# Fitting a nanobody to a CheX-like domain, one side chain at a time

A surface made largely of prolines, valines, alanines and threonines offers a binder few charges to pair with. The chemical problem is how to recognize such a patch, spread over β-strands and neighboring loops, when so many of its side chains look alike. Here the patch belonged to a chemotaxis phosphatase CheX-like domain-containing protein from Geodermatophilaceae, and the binder was a nanobody (VHH).

Target sequence: MTTAQTQAQPVSTLLDPATVQSIADEVWPSLVGDGEAFVPVPVAPPAEVVSAWVDIVGPWTGSVVLTCSPATARALTENVLMSRPPAVVDDEDVADALGELANVLGGNIKSVLPGESRLGLPRIGTAPPRGRLDDVCALVGQWRGDFLTITVQGTAPHPSGTEVPQ

Starting nanobody: QLQLQESGPGLVKPSETLSLTCTVSGGGSVTSPYFWSWIRQPPGKGLEWIGHIFQGTVTAYNPSLKNRVTISVDTSKNQFSLKLSSVTAADTAVYYCARQDVTTPEIDSRGQGTLVTVSS

Structure prediction before any mutation:
């Protein structure tokens, strides 16, 4: 197997928002709940956010990042845990639920990218990896009227020395 | 270095449409995957988000203003614009255009601002 680098292409030539939407259309009913959907109609971004992400390592190397408010993160978690509701959703519950969403989103995105790639373990926090500005595909929308984004962003440098947009 | 500059009339009559343009220069594209935003600061008040456009077509507007707001891009001039219809004196403010990161929606570049006064 060749390990020839293909990161010279930005992710926008490999993946478009419509494909990310199709993935979200499968993921939301499955993990968040029957009848639930990621709606690609943007709303005002919140003052504070939390992110869950996974790394993809392969011919294209980057991360898949789900971003929402802390309140939305808790609401998503409540939906994911409906079959085993805790008395109170805590930070560990949020990390588990958002991590699972990021993992499944990442796995599906990995599967549509060319070549063989590895998926890293999910992480949650307020400081997701910084991606390259010229290597981004993002889906901006909402769940239940609340701000959500799914961002696919490259983290490996381009071999040609192409600069990110200023 | 990326620069944003607001332009447009500083005086608008009540019931008319406020129209502003933000010119982006210094190496950024208005179709880049950022929120290209309009914000304003009325006299004596804090900053108020008006709305944004993403990748030239996808818009979101402040719900208190959404029936009156249109944001659009002109890719050939690397500009994005605000139209706010049916203005009243309450729309008097310093208007700013800005670029915001979609992952951490903090403003990473902002124009100098332009005062728009709504007055007879």
């Amino acid at each position: 197997m060749t390990t020839a680098q293909t990161q010279a292409q930005p992710v926008s030539t490999l993946l478009d928002p419509a494909t990310v939407q199709s993935i979200a259309d499968e993921v939301w009913p499955s993990l968040v709940g029957d009848g639930e959907a990621f709606v690609p109609v943007p709303v005002a971004p919140p003052a504070e956010v939390v992110s869950a992400w996974v790394d993809i390592v392969g011919p294209w190397t980057g991360s898949v990042v789900l971003t929402c408010s802390p309140a939305t993160a808790r609401a998503l978690t409540e939906n994911v845990l409906m079959s085993r509701p805790p008395a109170v959703v805590d930070d560990e519950d949020v990390a588990d639920a958002l991590g699972e969403l990021a993992n499944v989103l990442g796995g599906n995105i990995k599967s549509v990218l060319p070549g063989e790639s590895r998926l890293g373990l999910p992480r949650i926090g307020t400081a997701p990896p910084r991606g390259r500005l010229d290597d981004v595909c993002a889906l901006v929308g909402q769940w239940r009227g609340d701000f959500l984004t799914i961002t696919v962003q490259g983290t490996a440098p381009h071999p040609s020395g192409t600069e990110v947009p200023q | 270095q990326l620069q944003l500059q607001e332009s447009g009339p500083g005086l608008v009559k009540p019931s008319e449409t406020l129209s502003l343009t933000c010119t982006v220069s210094g190496g950024g594209s208005v179709t880049s995957p950022y929120f290209w935003s309009w914000i304003r600061q009325p006299p004596g008040k804090g900053l108020e988000w008006i709305g944004h456009i993403f990748q030239g077509t996808v818009t979101a507007y402040n719900p208190s203003l959404k029936n009156r707001v249109t944001i659009s891009v002109d890719t050939s001039k690397n500009q994005f614009s605000l139209k706010l219809s049916s203005v009243t004196a309450a729309d008097t403010a310093v208007y700013y255009c800005a670029r915001q990161d979609v992952t951490t929606p903090e403003i990473d570049s902002r124009g100098q601002g332009t005062l728009v006064t709504v007055s007879s």

All structures and binding effects were computed with a model, and none was measured. Each trial made one mutation in the parent, meaning the best design up to that point. Residues are numbered sequentially along each chain, without an antibody numbering scheme.

## Trial 1: T103V

In the nanobody's CDR3, T103V exchanged a hydroxyl for a methyl group. The starting design had no reliable placement on the target, so no contacts could be assigned to T103.

The mutation was predicted to boost binding, and this variant became the parent. V103 packed against the target's V65, P128 and T151, while its backbone hydrogen-bonded to target T67. Threonine and valine have nearly the same shape, so the gain probably came from polarity: burying a hydroxyl is costly unless it finds a partner to replace the water it loses.

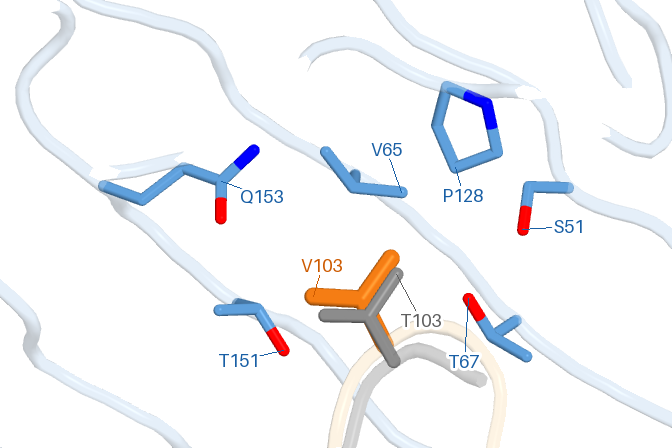
T103V is shown with the old side chain in gray and the new one in orange, among blue target residues including V65, T67, P128 and T151. Only one of the repeated predictions is pictured each time, with dashes for its possible hydrogen bonds; only those that persist from model to model count as bonds in the text.

## Trial 2: A60E

A60 in CDR2 rested against P42 and V43, in a proline-rich target loop. A60E replaced its methyl group with a longer, negatively charged side chain.

This was expected to hurt, and the parent kept its alanine. E60 still touched target V43 but no longer P42. A carboxylate likely had little to gain beside these nonpolar side chains, and the extra length may have been awkward to accommodate.

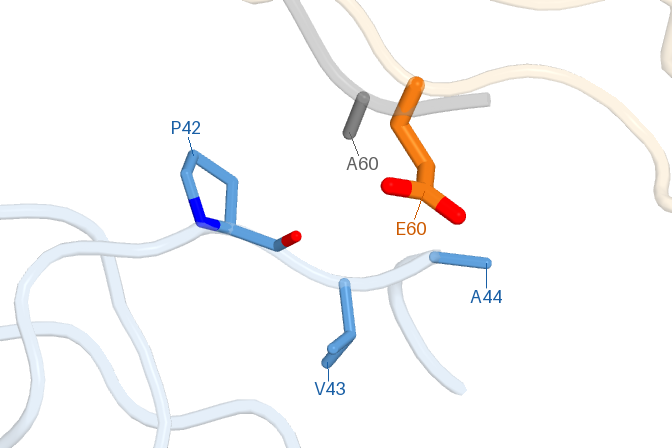
A60E is shown beside target residues P42, V43 and A44.

## Trial 3: V103S

V103S put a small polar residue in place of the CDR3 valine that contacted target V65, P128 and T151 and made a backbone hydrogen bond to T67.

Serine was predicted to diminish binding sharply, so V103 stayed. The nanobody could no longer be placed with confidence, just as with threonine. Both residues carry a hydroxyl, which suggested that this spot needed nonpolar bulk. Serine has the same backbone groups as valine, but side-chain packing may have been what held them in position for the hydrogen bond.

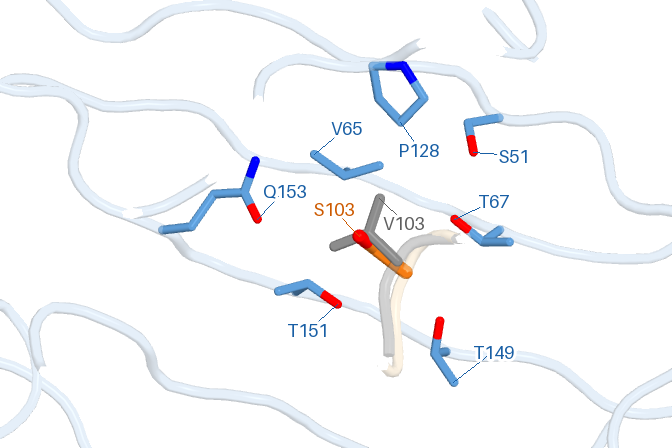
V103S appears with nearby target residues including V65, T67, P128 and T151.

## Trial 4: P105V

Farther along CDR3, P105 lay against the target's P45, V49 and F147. P105V traded its ring for a branched side chain of similar size.

The swap was expected to help and was carried forward. V105 met the same target residues, while the neighboring binder residue T104 lost its contact with target V49, so the contacts alone did not explain the gain. Possibly, releasing proline's backbone constraint let the loop settle more comfortably.

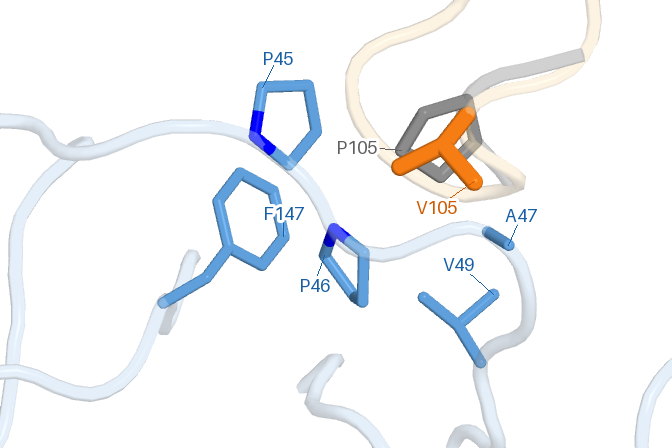
P105V is drawn with target residues P45, P46, A47, V49 and F147.

## Trial 5: Y34F

Y34 in CDR1 leaned on target L133. Y34F removed the tyrosine hydroxyl and left the aromatic ring.

Phenylalanine was predicted to boost binding, and it joined V103 and V105 in the parent. F34 still packed against L133. With no new partner to account for the improvement, a plausible reading was that a fully nonpolar side chain better suited the target leucine, and the hydroxyl had been a desolvation cost.

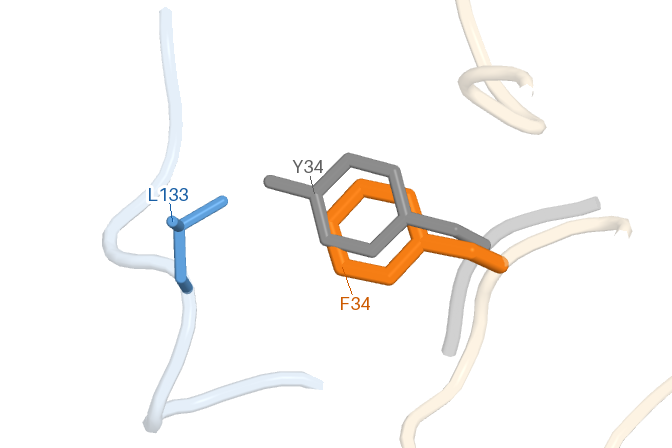
Y34F is shown next to target L133.

## Trial 6: V105G

V105G removed the CDR3 side chain that sat against target P45, V49 and F147.

Glycine was expected to hurt badly, and the parent was unchanged. No dependable binding arrangement emerged for this variant. Proline and valine had both supplied compact hydrocarbon here, and both restrict the backbone. Glycine does neither, so lost packing and a floppier loop may each have contributed.

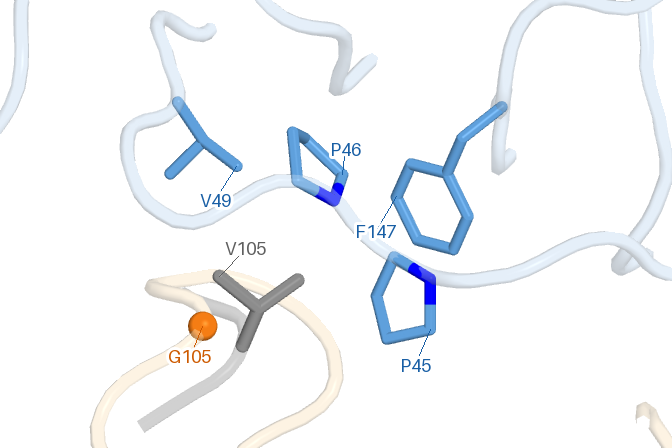
V105G appears alongside target residues P45, P46, V49 and F147.

## Trial 7: Q55W

Q55 in CDR2 only grazed the target's P17 and A138. Q55W introduced a large indole ring at this position.

The mutation was predicted to diminish binding and was dropped. W55 did pack against target P17, C137 and A138, but the binder's adjacent F54 lost its own contact with A138. The tryptophan may have displaced a more useful neighbor, which is why added contacts have to be weighed against changes around them.

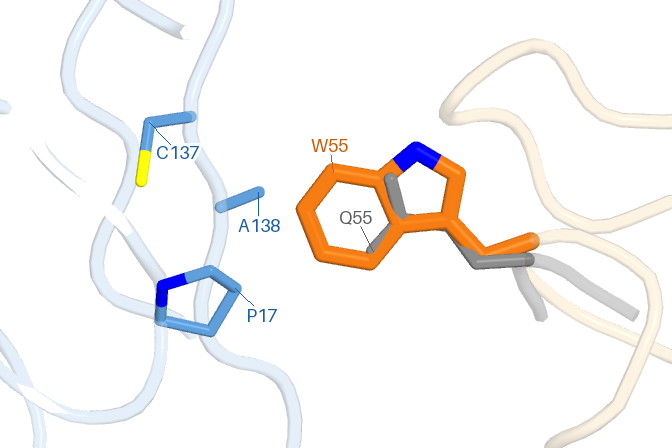
Q55W is shown with target residues P17, C137 and A138.

## Trial 8: F54R

The ring of F54, also in CDR2, covered A138 and V140 on a target strand. F54R substituted a long, flexible, positively charged residue.

Arginine was expected to hurt severely, so F54 was retained. R54 touched V140 but not A138, and the changes spread. Binder V58 and A60 lost contact with target P42 and V43, respectively, and the backbone hydrogen bond from binder V102 to target T149 disappeared. New contacts, from binder P33 to target L133 and from binder T104 to target P128, did not compensate. Placing a charge on this nonpolar strand surface probably shifted the wider interface.

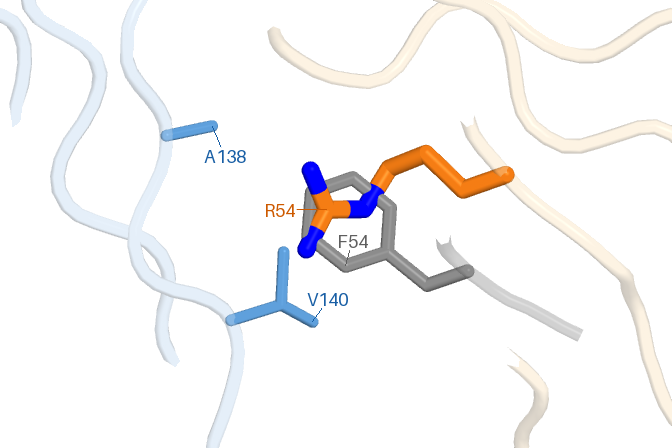
F54R is drawn beside target A138 and V140.

## Trial 9: F34L

F34L replaced the CDR1 ring that contacted target L133 with a smaller aliphatic side chain.

Predicted binding was essentially unchanged, and F34 remained in the parent. L34 kept the contact with L133, although binder F35 no longer reached target P45. Aromaticity therefore seemed unnecessary at position 34, where another sizable hydrophobic residue could do a similar job.

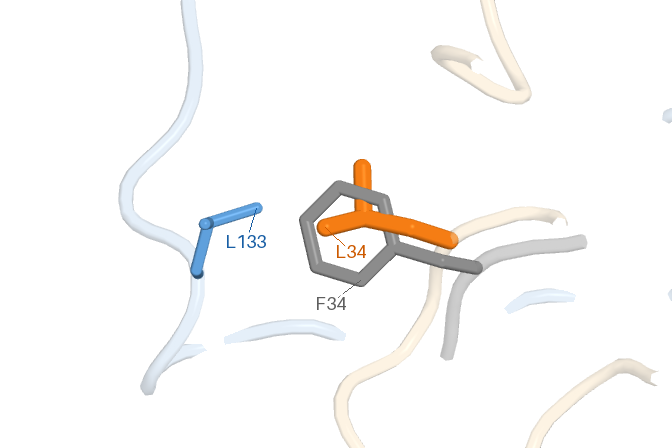
F34L appears next to target L133.

## Trial 10: A60Y

A60Y placed a bulky phenol where the CDR2 alanine nestled against target P42 and V43.

Tyrosine was predicted to diminish binding greatly and was not kept. Y60 contacted P42 but lost V43, the reverse of glutamate's pattern. Since both a charged and an aromatic replacement fell behind alanine, limited room was the simplest shared explanation, with the bulkier residue paying more.

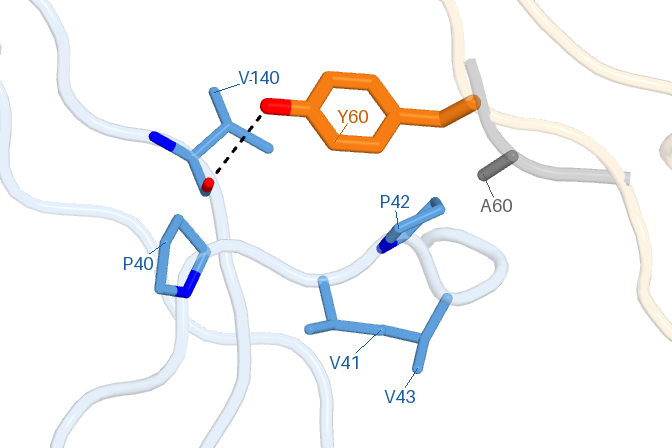
A60Y is shown with target residues P40, V41, P42, V43 and V140.

## Trial 11: F34I

In CDR1, F34I exchanged the phenylalanine lying on target L133 for a β-branched residue.

This was expected neither to help nor to hurt appreciably, so the parent stood. As with leucine, I34 held on to L133 while binder F35 lost target P45. Three differently shaped hydrophobic residues had now performed alike, supporting the idea that tyrosine's drawback was its hydroxyl.

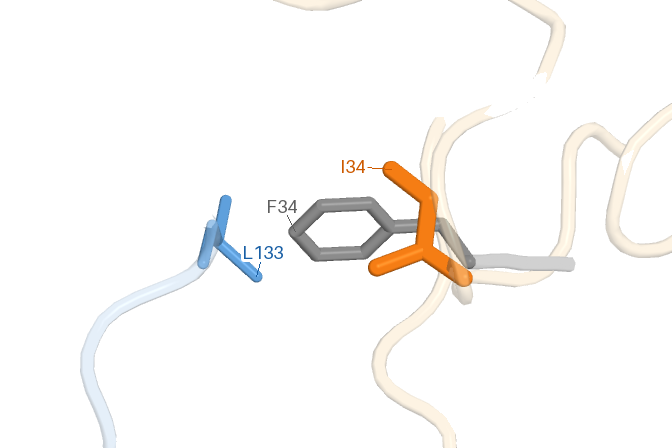
F34I is drawn with target L133.

## Trial 12: F54G

F54G stripped away the CDR2 ring that lay across target A138 and V140.

The change was predicted to diminish binding by a wide margin, and the parent kept F54. G54 made no persistent contact with the target. Because glycine introduced no charge, the result suggested that the ring's packing mattered in itself, though greater backbone freedom could have added to the loss.

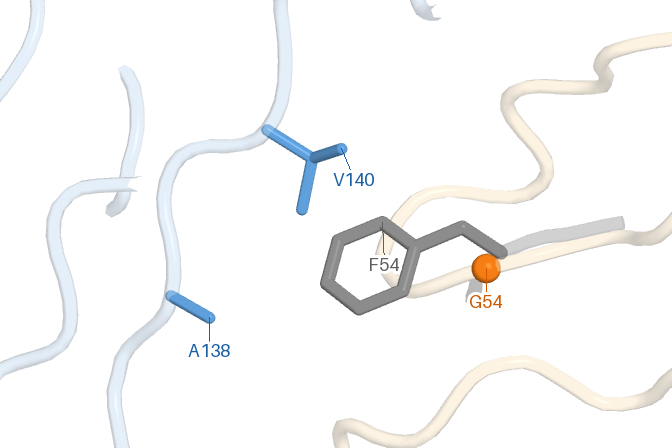
F54G appears with target residues A138 and V140.

## Trial 13: F35R

F35 in CDR1 spanned the target's P45, V140 and F147, linking loop and strand surfaces. F35R replaced it with a charged side chain.

The mutation was expected to hurt a great deal and was set aside. The nanobody adopted a different pose, in which R35 formed a salt bridge with target E26 and a hydrogen bond with target N108. These polar interactions belonged to another, less favorable arrangement. Most likely, arginine could not stand in for phenylalanine within the original hydrophobic cluster.

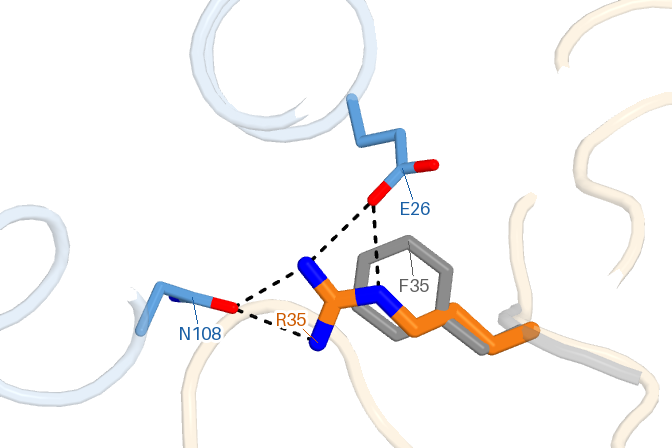
F35R is shown near target E26 and N108, with the old binder superimposed on the new pose.

## Trial 14: V105M

V105M lengthened the CDR3 side chain in contact with target P45, V49 and F147 while keeping it nonpolar.

Methionine was predicted to diminish binding, leaving V105 in place. M105 touched V49 and F147 but missed P45, and binder F35 lost P45 as well. Hydrophobicity alone was apparently insufficient: a long, flexible chain may have fitted this shared patch less neatly than compact valine.

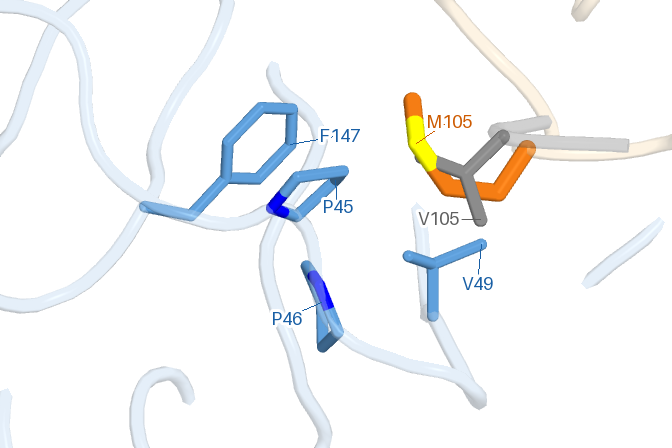
V105M is drawn among target residues P45, P46, V49 and F147.

## Trial 15: P33A

P33 in CDR1 sat against target V136. P33A reduced its ring to a methyl group and freed the backbone.

Little change in binding was expected, and the parent retained proline. A33 also contacted V136, suggesting that a small nonpolar group was enough and that proline's rigidity contributed little here.

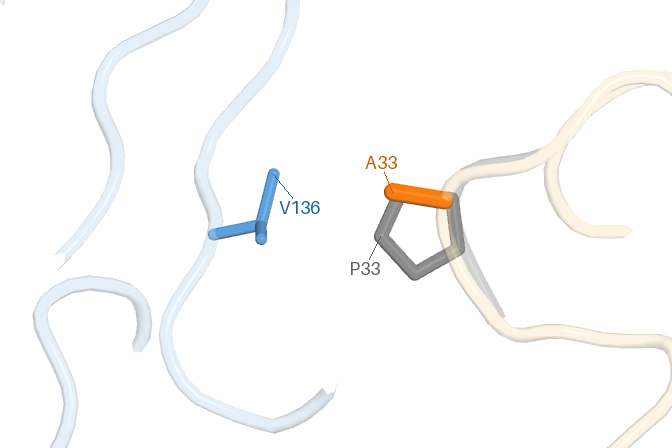
P33A appears beside target V136.

## Trial 16: F54Y

F54Y added a hydroxyl to the CDR2 ring resting on target A138 and V140.

The addition was expected to hurt, though less than arginine or glycine, and it was not adopted. Y54 kept V140 but lost A138. The ring probably preserved part of the packing, while the hydroxyl's size or polarity prevented it from seating as phenylalanine had.

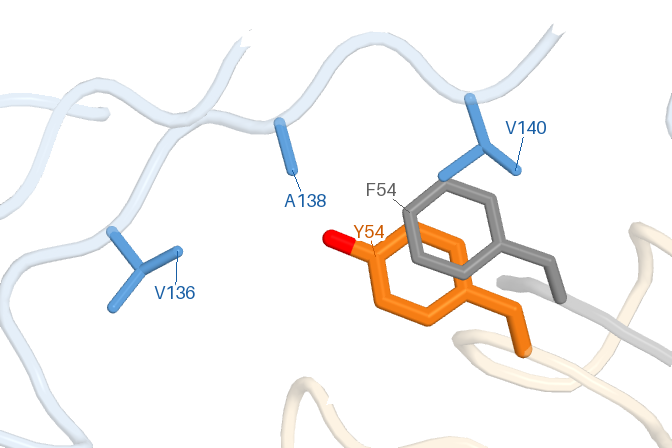
F54Y is shown with target residues V136, A138 and V140.

## The design with Y34F, T103V and P105V

The best design overall carried Y34F, T103V and P105V. It was predicted to bind far better than the starting nanobody, and its interface was modelled with confidence.

Final nanobody: QLQLQESGPGLVKPSETLSLTCTVSGGGSVTSPFFWSWIRQPPGKGLEWIGHIFQGTVTAYNPSLKNRVTISVDTSKNQFSLKLSSVTAADTAVYYCARQDVVTVEIDSRGQGTLVTVSS

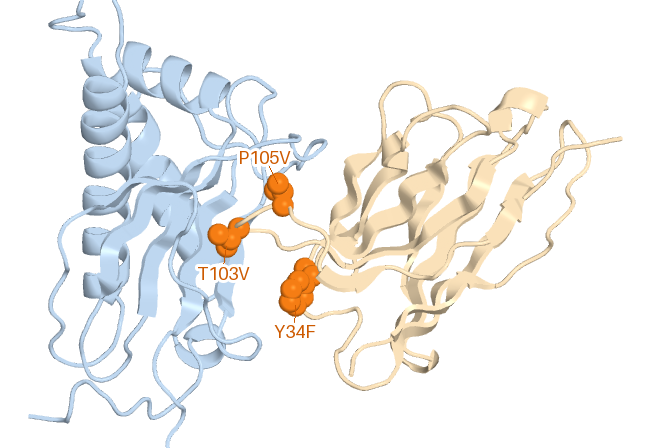
The whole complex is shown with the target in pale blue, the binder in pale orange and the side chains changed by Y34F, T103V and P105V as orange spheres.

## What this target wants from a binder

The predictions favored closely fitted nonpolar side chains. In CDR3, valine was the best residue tried at both 103, against target P128 and T151, and 105, against target P45, V49 and F147. The hydrogen bonds came from the binder's backbone, joining V102 to target T149 and V103 to target T67.

Phenylalanine was favored at binder position 35, over target P45, V140 and F147, and at 54, over target A138 and V140. Position 60 did best as a small alanine. Position 34 accepted phenylalanine, leucine or isoleucine, and 33 accepted proline or alanine. The binder's framework W49 and CDR2 residues H52 and V58 also lined the target loop from P42 to P45, but their preferences went untested.

The predictions argued against charges at binder positions 35, 54 and 60, hydroxyls at 34, 54 and 103, and glycine at 54 or 105. They also disfavored extra bulk at 55, 60 and 105, where every larger side chain tried came at the cost of an existing contact.